Fitting a nanobody to a DUF7668 protein

The surface this nanobody covers is a patch of beta strands and neighbouring loops, where hydrophobic side chains lie close to negatively charged aspartates. It belongs to a DUF7668 domain-containing protein from Gammaproteobacteria. Nothing here is measured in a lab: all structures and binding effects are computed.

The target sequence: MSQNIVAVEDEHASHPIATDWRPMLAEVVERFVKGDFNLSNPVSGVLPVETDVARHNKDYVTSYGQPLASLSNEVWNSSCAQWMGTHWDIIIDLCTATDGISDLVLTGKVVNINGKAMFTVGLIYVP

The starting nanobody: QVQLQESGGGLVQAGGSLRLSCAASGGRISKYAVGWFRQAPGKEREFVAASLGSGGSTYYADSVRGRFTISRDNAKNTVYLEMNSLKPEDTAVYYCAATRFLRSPEPTPSEFNFWGQGTQVTVSS

In silico complex, binder last:
């Protein structure tokens, strides 16, 4: 059963990631699964990945030693967003082929620009 | 959804020690900031200690600094509160709580999304 989660501008607590953002976030992760940490072809709603961010993320995943896998639907139950006054910081739990939902997270930011959510790719790491 | 369960409370004499455990299930506790809070009868829930994550900073309320230590055992998916030099004023129900984002420097209960059921600590004179 899917619920429609809307983005919440709440500076005091985190909330689930908005349902409307999930397709673009999942597409970003699919690109990373295929080894494209630069997002060589644009993803709708996603800003270009900064070169040092892409390099970090590729190196980190490689050193982690388990291949990334497509996000399971379950990740949305634990992934979250926090309103920071001007944007949301987000944490997406990542999957690996070995572990399913792993220790890895993808971070980033979402800003509403003219009614459209725009995502900036952040760092992949183990918190 | 991560679920939290406290254990290790009980009756102890002043000056004594206890270790509380906060066992997590349904999620990996290493991904969460964890806080301990306590509530004495007739008082509001107050901050005790927090850990921002594996390798992250720890913070303590002034009333417990130097006496209490928060720690983690990721292999057991558990966070601990080691309480030494206990005083009757430490008597309360102790709660563990977790969140993915923690705003510094003064954690409040409203910042935490997941809560345990609480464990009673009673310190006798």

Numbering is sequential along each chain, with no antibody scheme. From the binder's first binding loop, CDR1, Arg28 and Lys31 form salt bridges with target Asp103 and Asp93, respectively. Its third loop, CDR3, supplies Arg100, Phe101 and Asn113. Every substitution is in the binder, and each mutant is compared with the parent, the best design so far.

Imagine the parent with R28K+N113R. How would its affinity compare? It is predicted to be far lower. Binder Arg28 holds target Asp103 and the Ile101 backbone, while binder Asn113 hydrogen-bonds to the side chain and backbone of target Ser14. Lysine keeps the charge at 28 with less reach, and arginine may be too long for 113. The mutant cannot be placed reliably, and either substitution could be responsible.

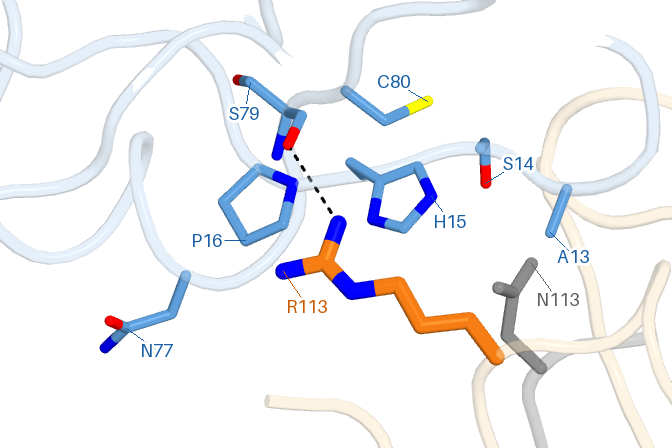
N113R near target Ser14, Asn77 and Ser79, with the old side chain gray, the new one orange and target residues blue. Dashes in these pictures mark polar contacts in a single prediction; the text follows the consensus of the predictions, so the two can differ.

Is R28K+R100Y beneficial, detrimental or neutral? Strongly detrimental, by prediction. Binder Arg100 lies against target Cys80 and Ile91, hydrogen-bonds to the Ser78 backbone and pairs with Asp93. Tyrosine cannot replace that charge pairing. No dependable complex emerges, though the accompanying lysine may share the blame.

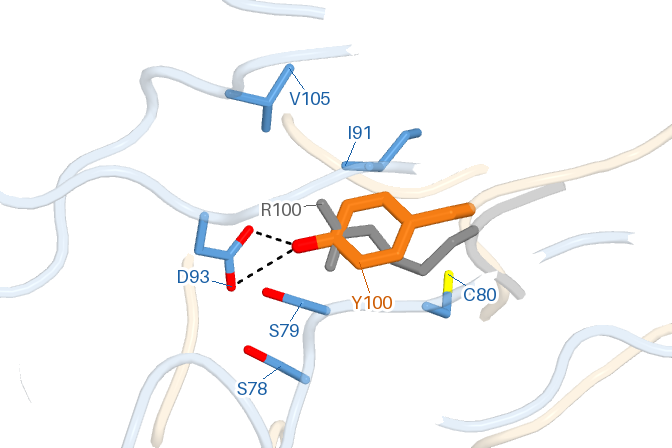
R100Y beside target Ser78, Cys80, Ile91 and Asp93.

N113Y: keep or toss? Toss; predicted binding worsens sharply. The small amide that bonds to target Ser14 becomes a bulky ring, and the binder's placement turns uncertain. Because this substitution stands alone, it suggests that the site needs a compact hydrogen-bonding group.

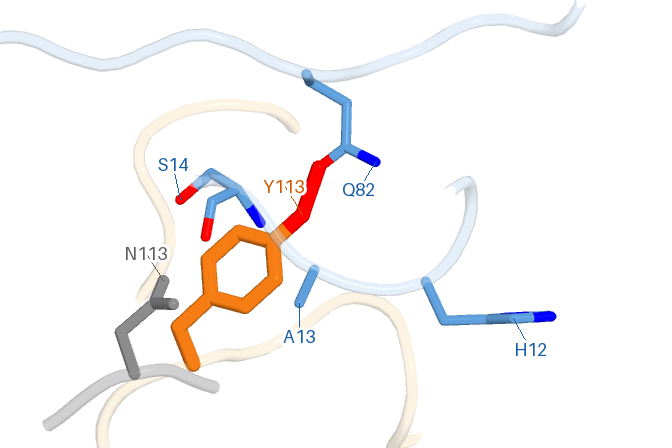
N113Y beside target His12, Ala13, Ser14 and Gln82.

If the binder carried R100Y+F101T, would binding get stronger? No, it is expected to weaken greatly. Binder Phe101 normally rests on the target's strands, across residues including Cys80, Gln82 and Ile91. Threonine offers much less surface to bury, and tyrosine removes the charge next door. Both could contribute to the lack of a settled pose.

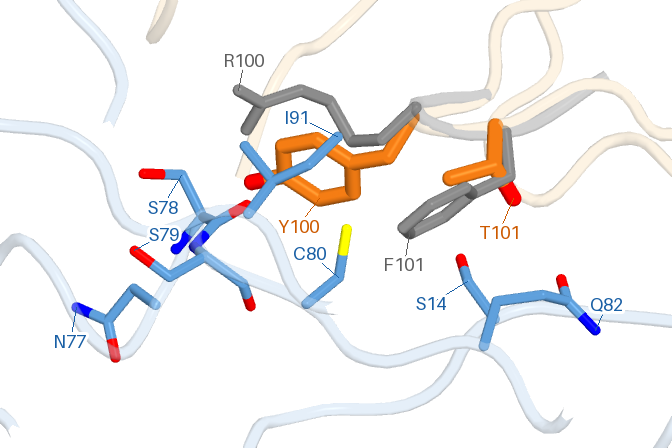
R100Y+F101T laid onto the parent's pose, near target Ser14, Cys80, Gln82 and Ile91.

Does F101R improve binding? No, it makes predicted binding worse. Target Asp89 is nearby, but much of the patch under binder Phe101 is uncharged, including target Cys80 and Ile91. A flat, nonpolar ring probably suits it better than a flexible cation, although there is no trustworthy mutant structure to check.

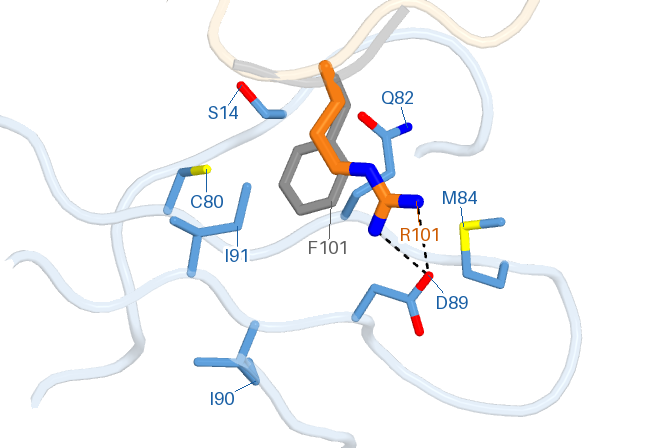
F101R among target Cys80, Gln82, Asp89 and Ile91.

How would a version differing only by F101Y+R103L compare? Its predicted affinity is roughly unchanged. Binder Tyr101 stays against target Gln82 and Ile91, leaves Ser14 and Cys80, and gains Met84 and a hydrogen bond to Asp89. Binder Leu103 rests on target Gln82 and Met84, where arginine only grazed the surface. Gains may offset losses, and the starting design remains the parent.

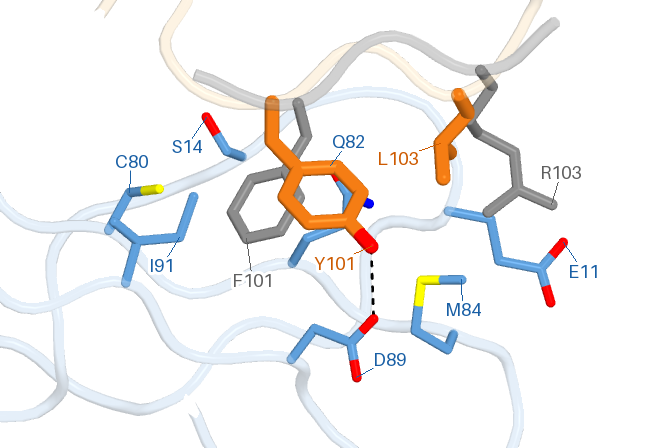
F101Y+R103L with target Gln82, Met84, Asp89 and Ile91.

Would you call R28Q+S54N beneficial, detrimental or neutral? The prediction is detrimental, by a wide margin. Glutamine cannot reproduce the salt bridge from binder Arg28 to target Asp103, while binder Ser54, in CDR2, only brushes target Pro127. The lost charge is a plausible cause, but the substitutions are not separated and the new contacts are uncertain.

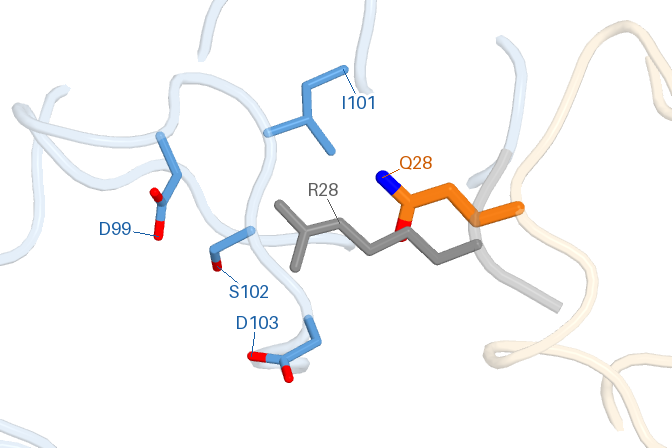
R28Q beside target Ile101, Ser102 and Asp103.

Keep or toss E111N? Keep; predicted binding improves. In CDR3, binder Glu111 hardly reaches target His12, whereas asparagine hydrogen-bonds to that residue's backbone. A shorter, neutral amide can donate as well as accept hydrogen bonds, which may suit this target loop better. This mutant becomes the parent.

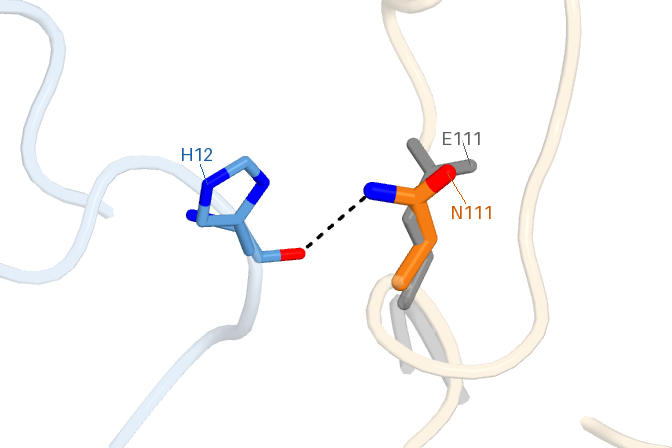
E111N next to target His12.

Would L52T+R103Y+E106N make binding stronger? Yes, it is predicted to. In the current parent, binder Arg103 lies against target Met84 and forms a salt bridge with Asp89. Tyrosine keeps the packing and makes a hydrogen bond in place of the bridge. Binder positions 52 and 106 have no lasting target contact before or after, so the contacts do not readily explain the gain. All three substitutions carry forward.

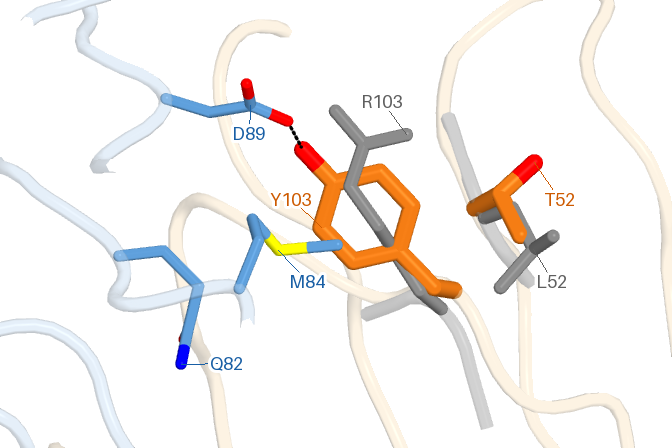
L52T and R103Y, with target Gln82, Met84 and Asp89.

Does R100N+S110E+N113Y improve binding? No, modelled binding gets worse, and the nanobody sits differently. Binder Asn100 retains none of arginine's steady contacts, and binder Glu110 loses serine's packing against target His12. Binder Tyr113 leaves target Ser14 to lie on Met84 and hydrogen-bond to Asp89. These new contacts apparently do not repay the losses.

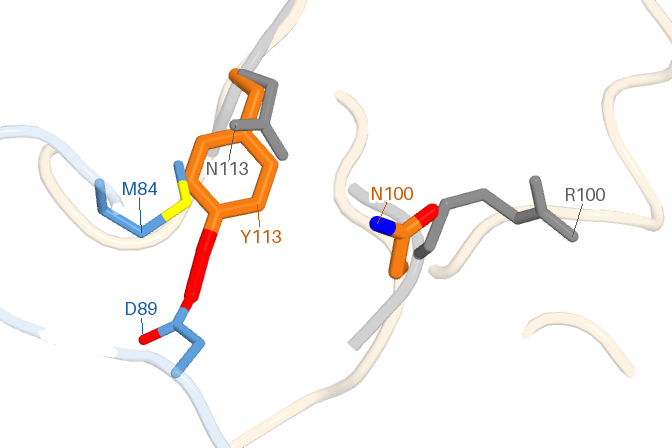
R100N and N113Y near target Met84 and Asp89, with the parent laid onto the new pose.

Picture the parent with only P105S changed. Where would its affinity land? About level, according to the prediction. Neither proline nor serine at this CDR3 position touches the target consistently, and the loop seems able to do without proline's rigidity. The parent stays as it is.

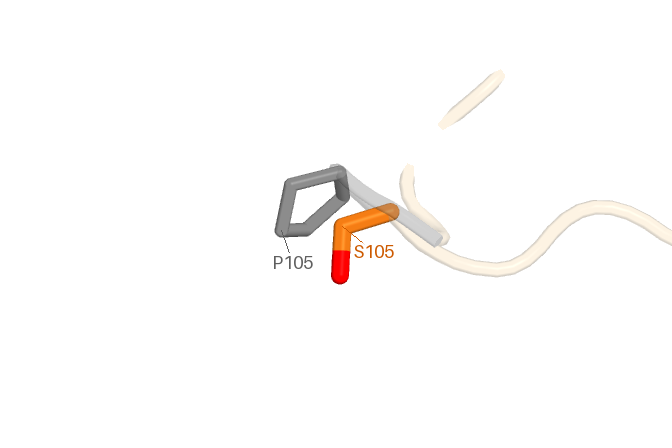
P105S, with no target residue close enough to draw.

Which label fits R100P+Y103W+S110P: beneficial, detrimental or neutral? Detrimental, with a large predicted loss and no clear placement. Proline at 100 removes the charge facing target Asp93, tryptophan lacks tyrosine's hydroxyl for bonding to target Asp89, and proline at 110 replaces the serine against target His12. The prolines could also distort CDR3, so no single cause stands out.

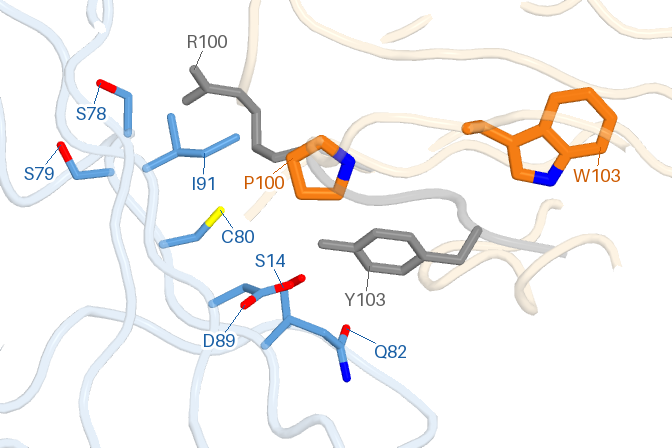
R100P and Y103W near target Cys80, Gln82, Asp89 and Ile91.

R100Y+S110F+N111K: keep or toss? Toss; computed binding is far worse. Besides removing binder Arg100 from target Asp93, this mutant puts larger side chains at both small polar positions facing target His12. Lost bonds and crowding are reasonable guesses, but the complex is too uncertain to confirm either.

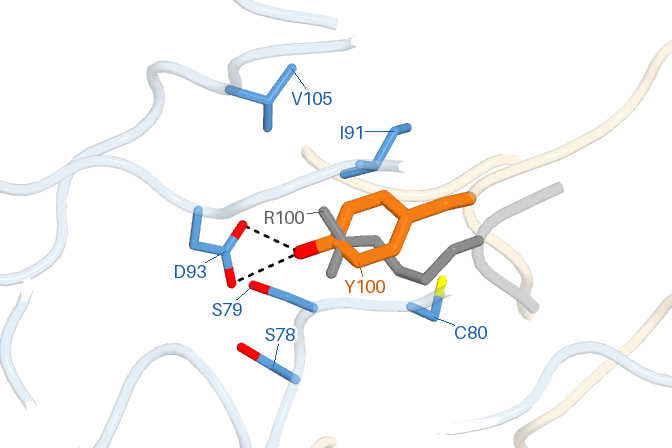
R100Y facing target Ser78, Cys80, Ile91 and Asp93.

If the binder carried S110N+N111E, would it hold more tightly? No, its predicted grip would weaken greatly. Binder Ser110 sits against target His12 and binder Asn111 bonds to that histidine's backbone; their replacements only skim the target loop. This agrees with the earlier preference for asparagine over glutamate at 111, though S110N may add to the loss.

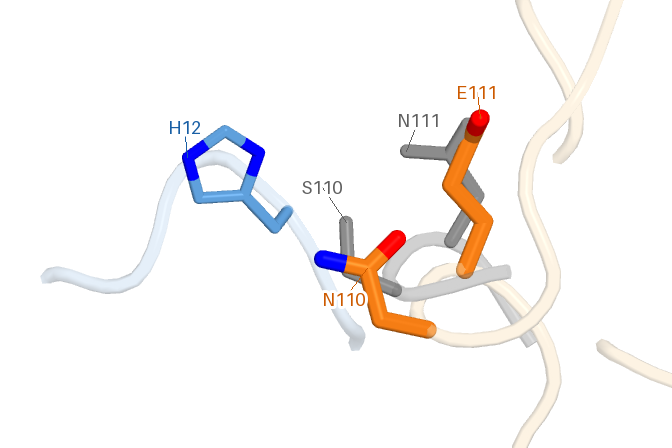
S110N+N111E beside target His12.

Does S30L+Y103R improve binding? Yes, in the prediction. Binder Ser30 merely grazes target Pro127, whereas leucine settles against target Asp103. The restored binder Arg103 touches target Met84 without bonding to Asp89. Meanwhile, binder Arg28 keeps its salt bridge but loses its packing on target Ser102 and Asp103 and its bond to the Ile101 backbone. Leucine's packing may help, but this mixed exchange does not clearly explain the gain. Both substitutions carry forward.

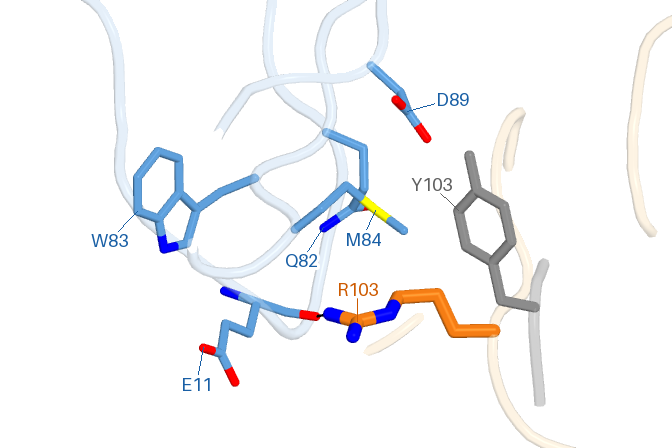
Y103R near target Gln82, Met84 and Asp89.

Imagine changing only R100M. How would affinity compare with the parent's? It is predicted to be far lower. Methionine could in principle cover target Cys80 and Ile91, but it cannot replace the salt bridge to Asp93 or donate a hydrogen bond to the Ser78 backbone. No reliable pose remains. This lone substitution is the clearest sign that arginine's charged tip matters here.

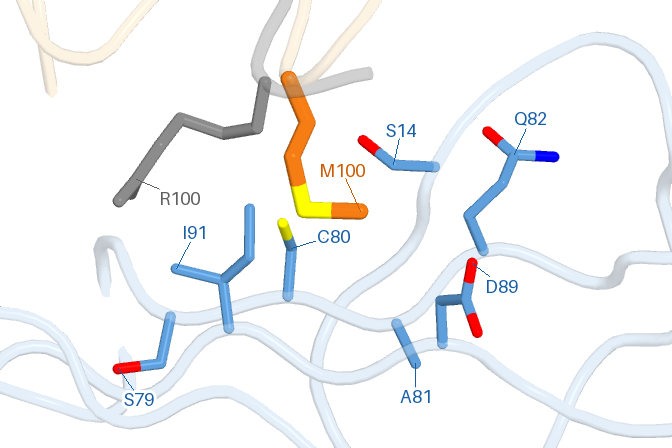
R100M laid onto the parent's pose, near target Ser79, Cys80 and Ile91.

The best design overall carries S30L+L52T+E106N+E111N, with binder position 103 back at its original arginine. It is predicted to bind far better than the starting nanobody, and its interface is modelled with confidence.

Its sequence: QVQLQESGGGLVQAGGSLRLSCAASGGRILKYAVGWFRQAPGKEREFVAASTGSGGSTYYADSVRGRFTISRDNAKNTVYLEMNSLKPEDTAVYYCAATRFLRSPNPTPSNFNFWGQGTQVTVSS

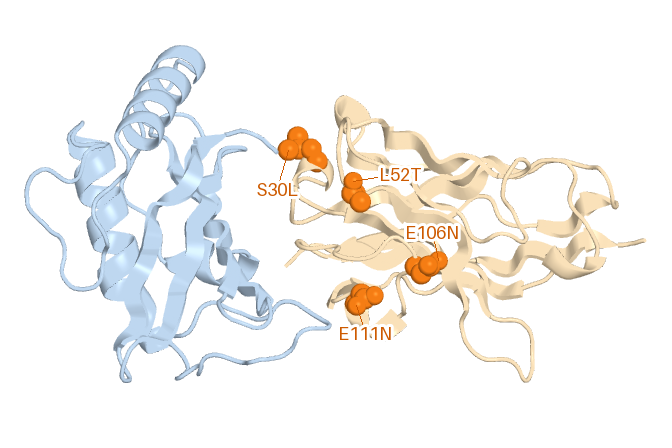
The final complex, with the target pale blue, the binder pale orange and side chains that differ from the start as orange spheres.

So what does this target want? At the centre, the predictions favor binder Arg100, whose long side chain lies over target Cys80 and Ile91 and pairs with Asp93. Beside it, they favor an aromatic ring at binder position 101: phenylalanine, or tyrosine when tried with Leu103. Along the target's His12 to Ser14 loop, they favor small polar residues, namely binder Asn111 and Asn113 for hydrogen bonds and, less certainly, Ser110.

In CDR1, the favored design sets binder Arg28 and Leu30 against target Asp103, and binder Lys31 against target Asp93, though none is tested alone. Binder position 103 looks more forgiving, with arginine, leucine and tyrosine all reaching target Met84. The predictions argue against removing the charge at binder position 100, trading the ring at 101 for arginine, returning glutamate to 111 or putting a bulky side chain at 113.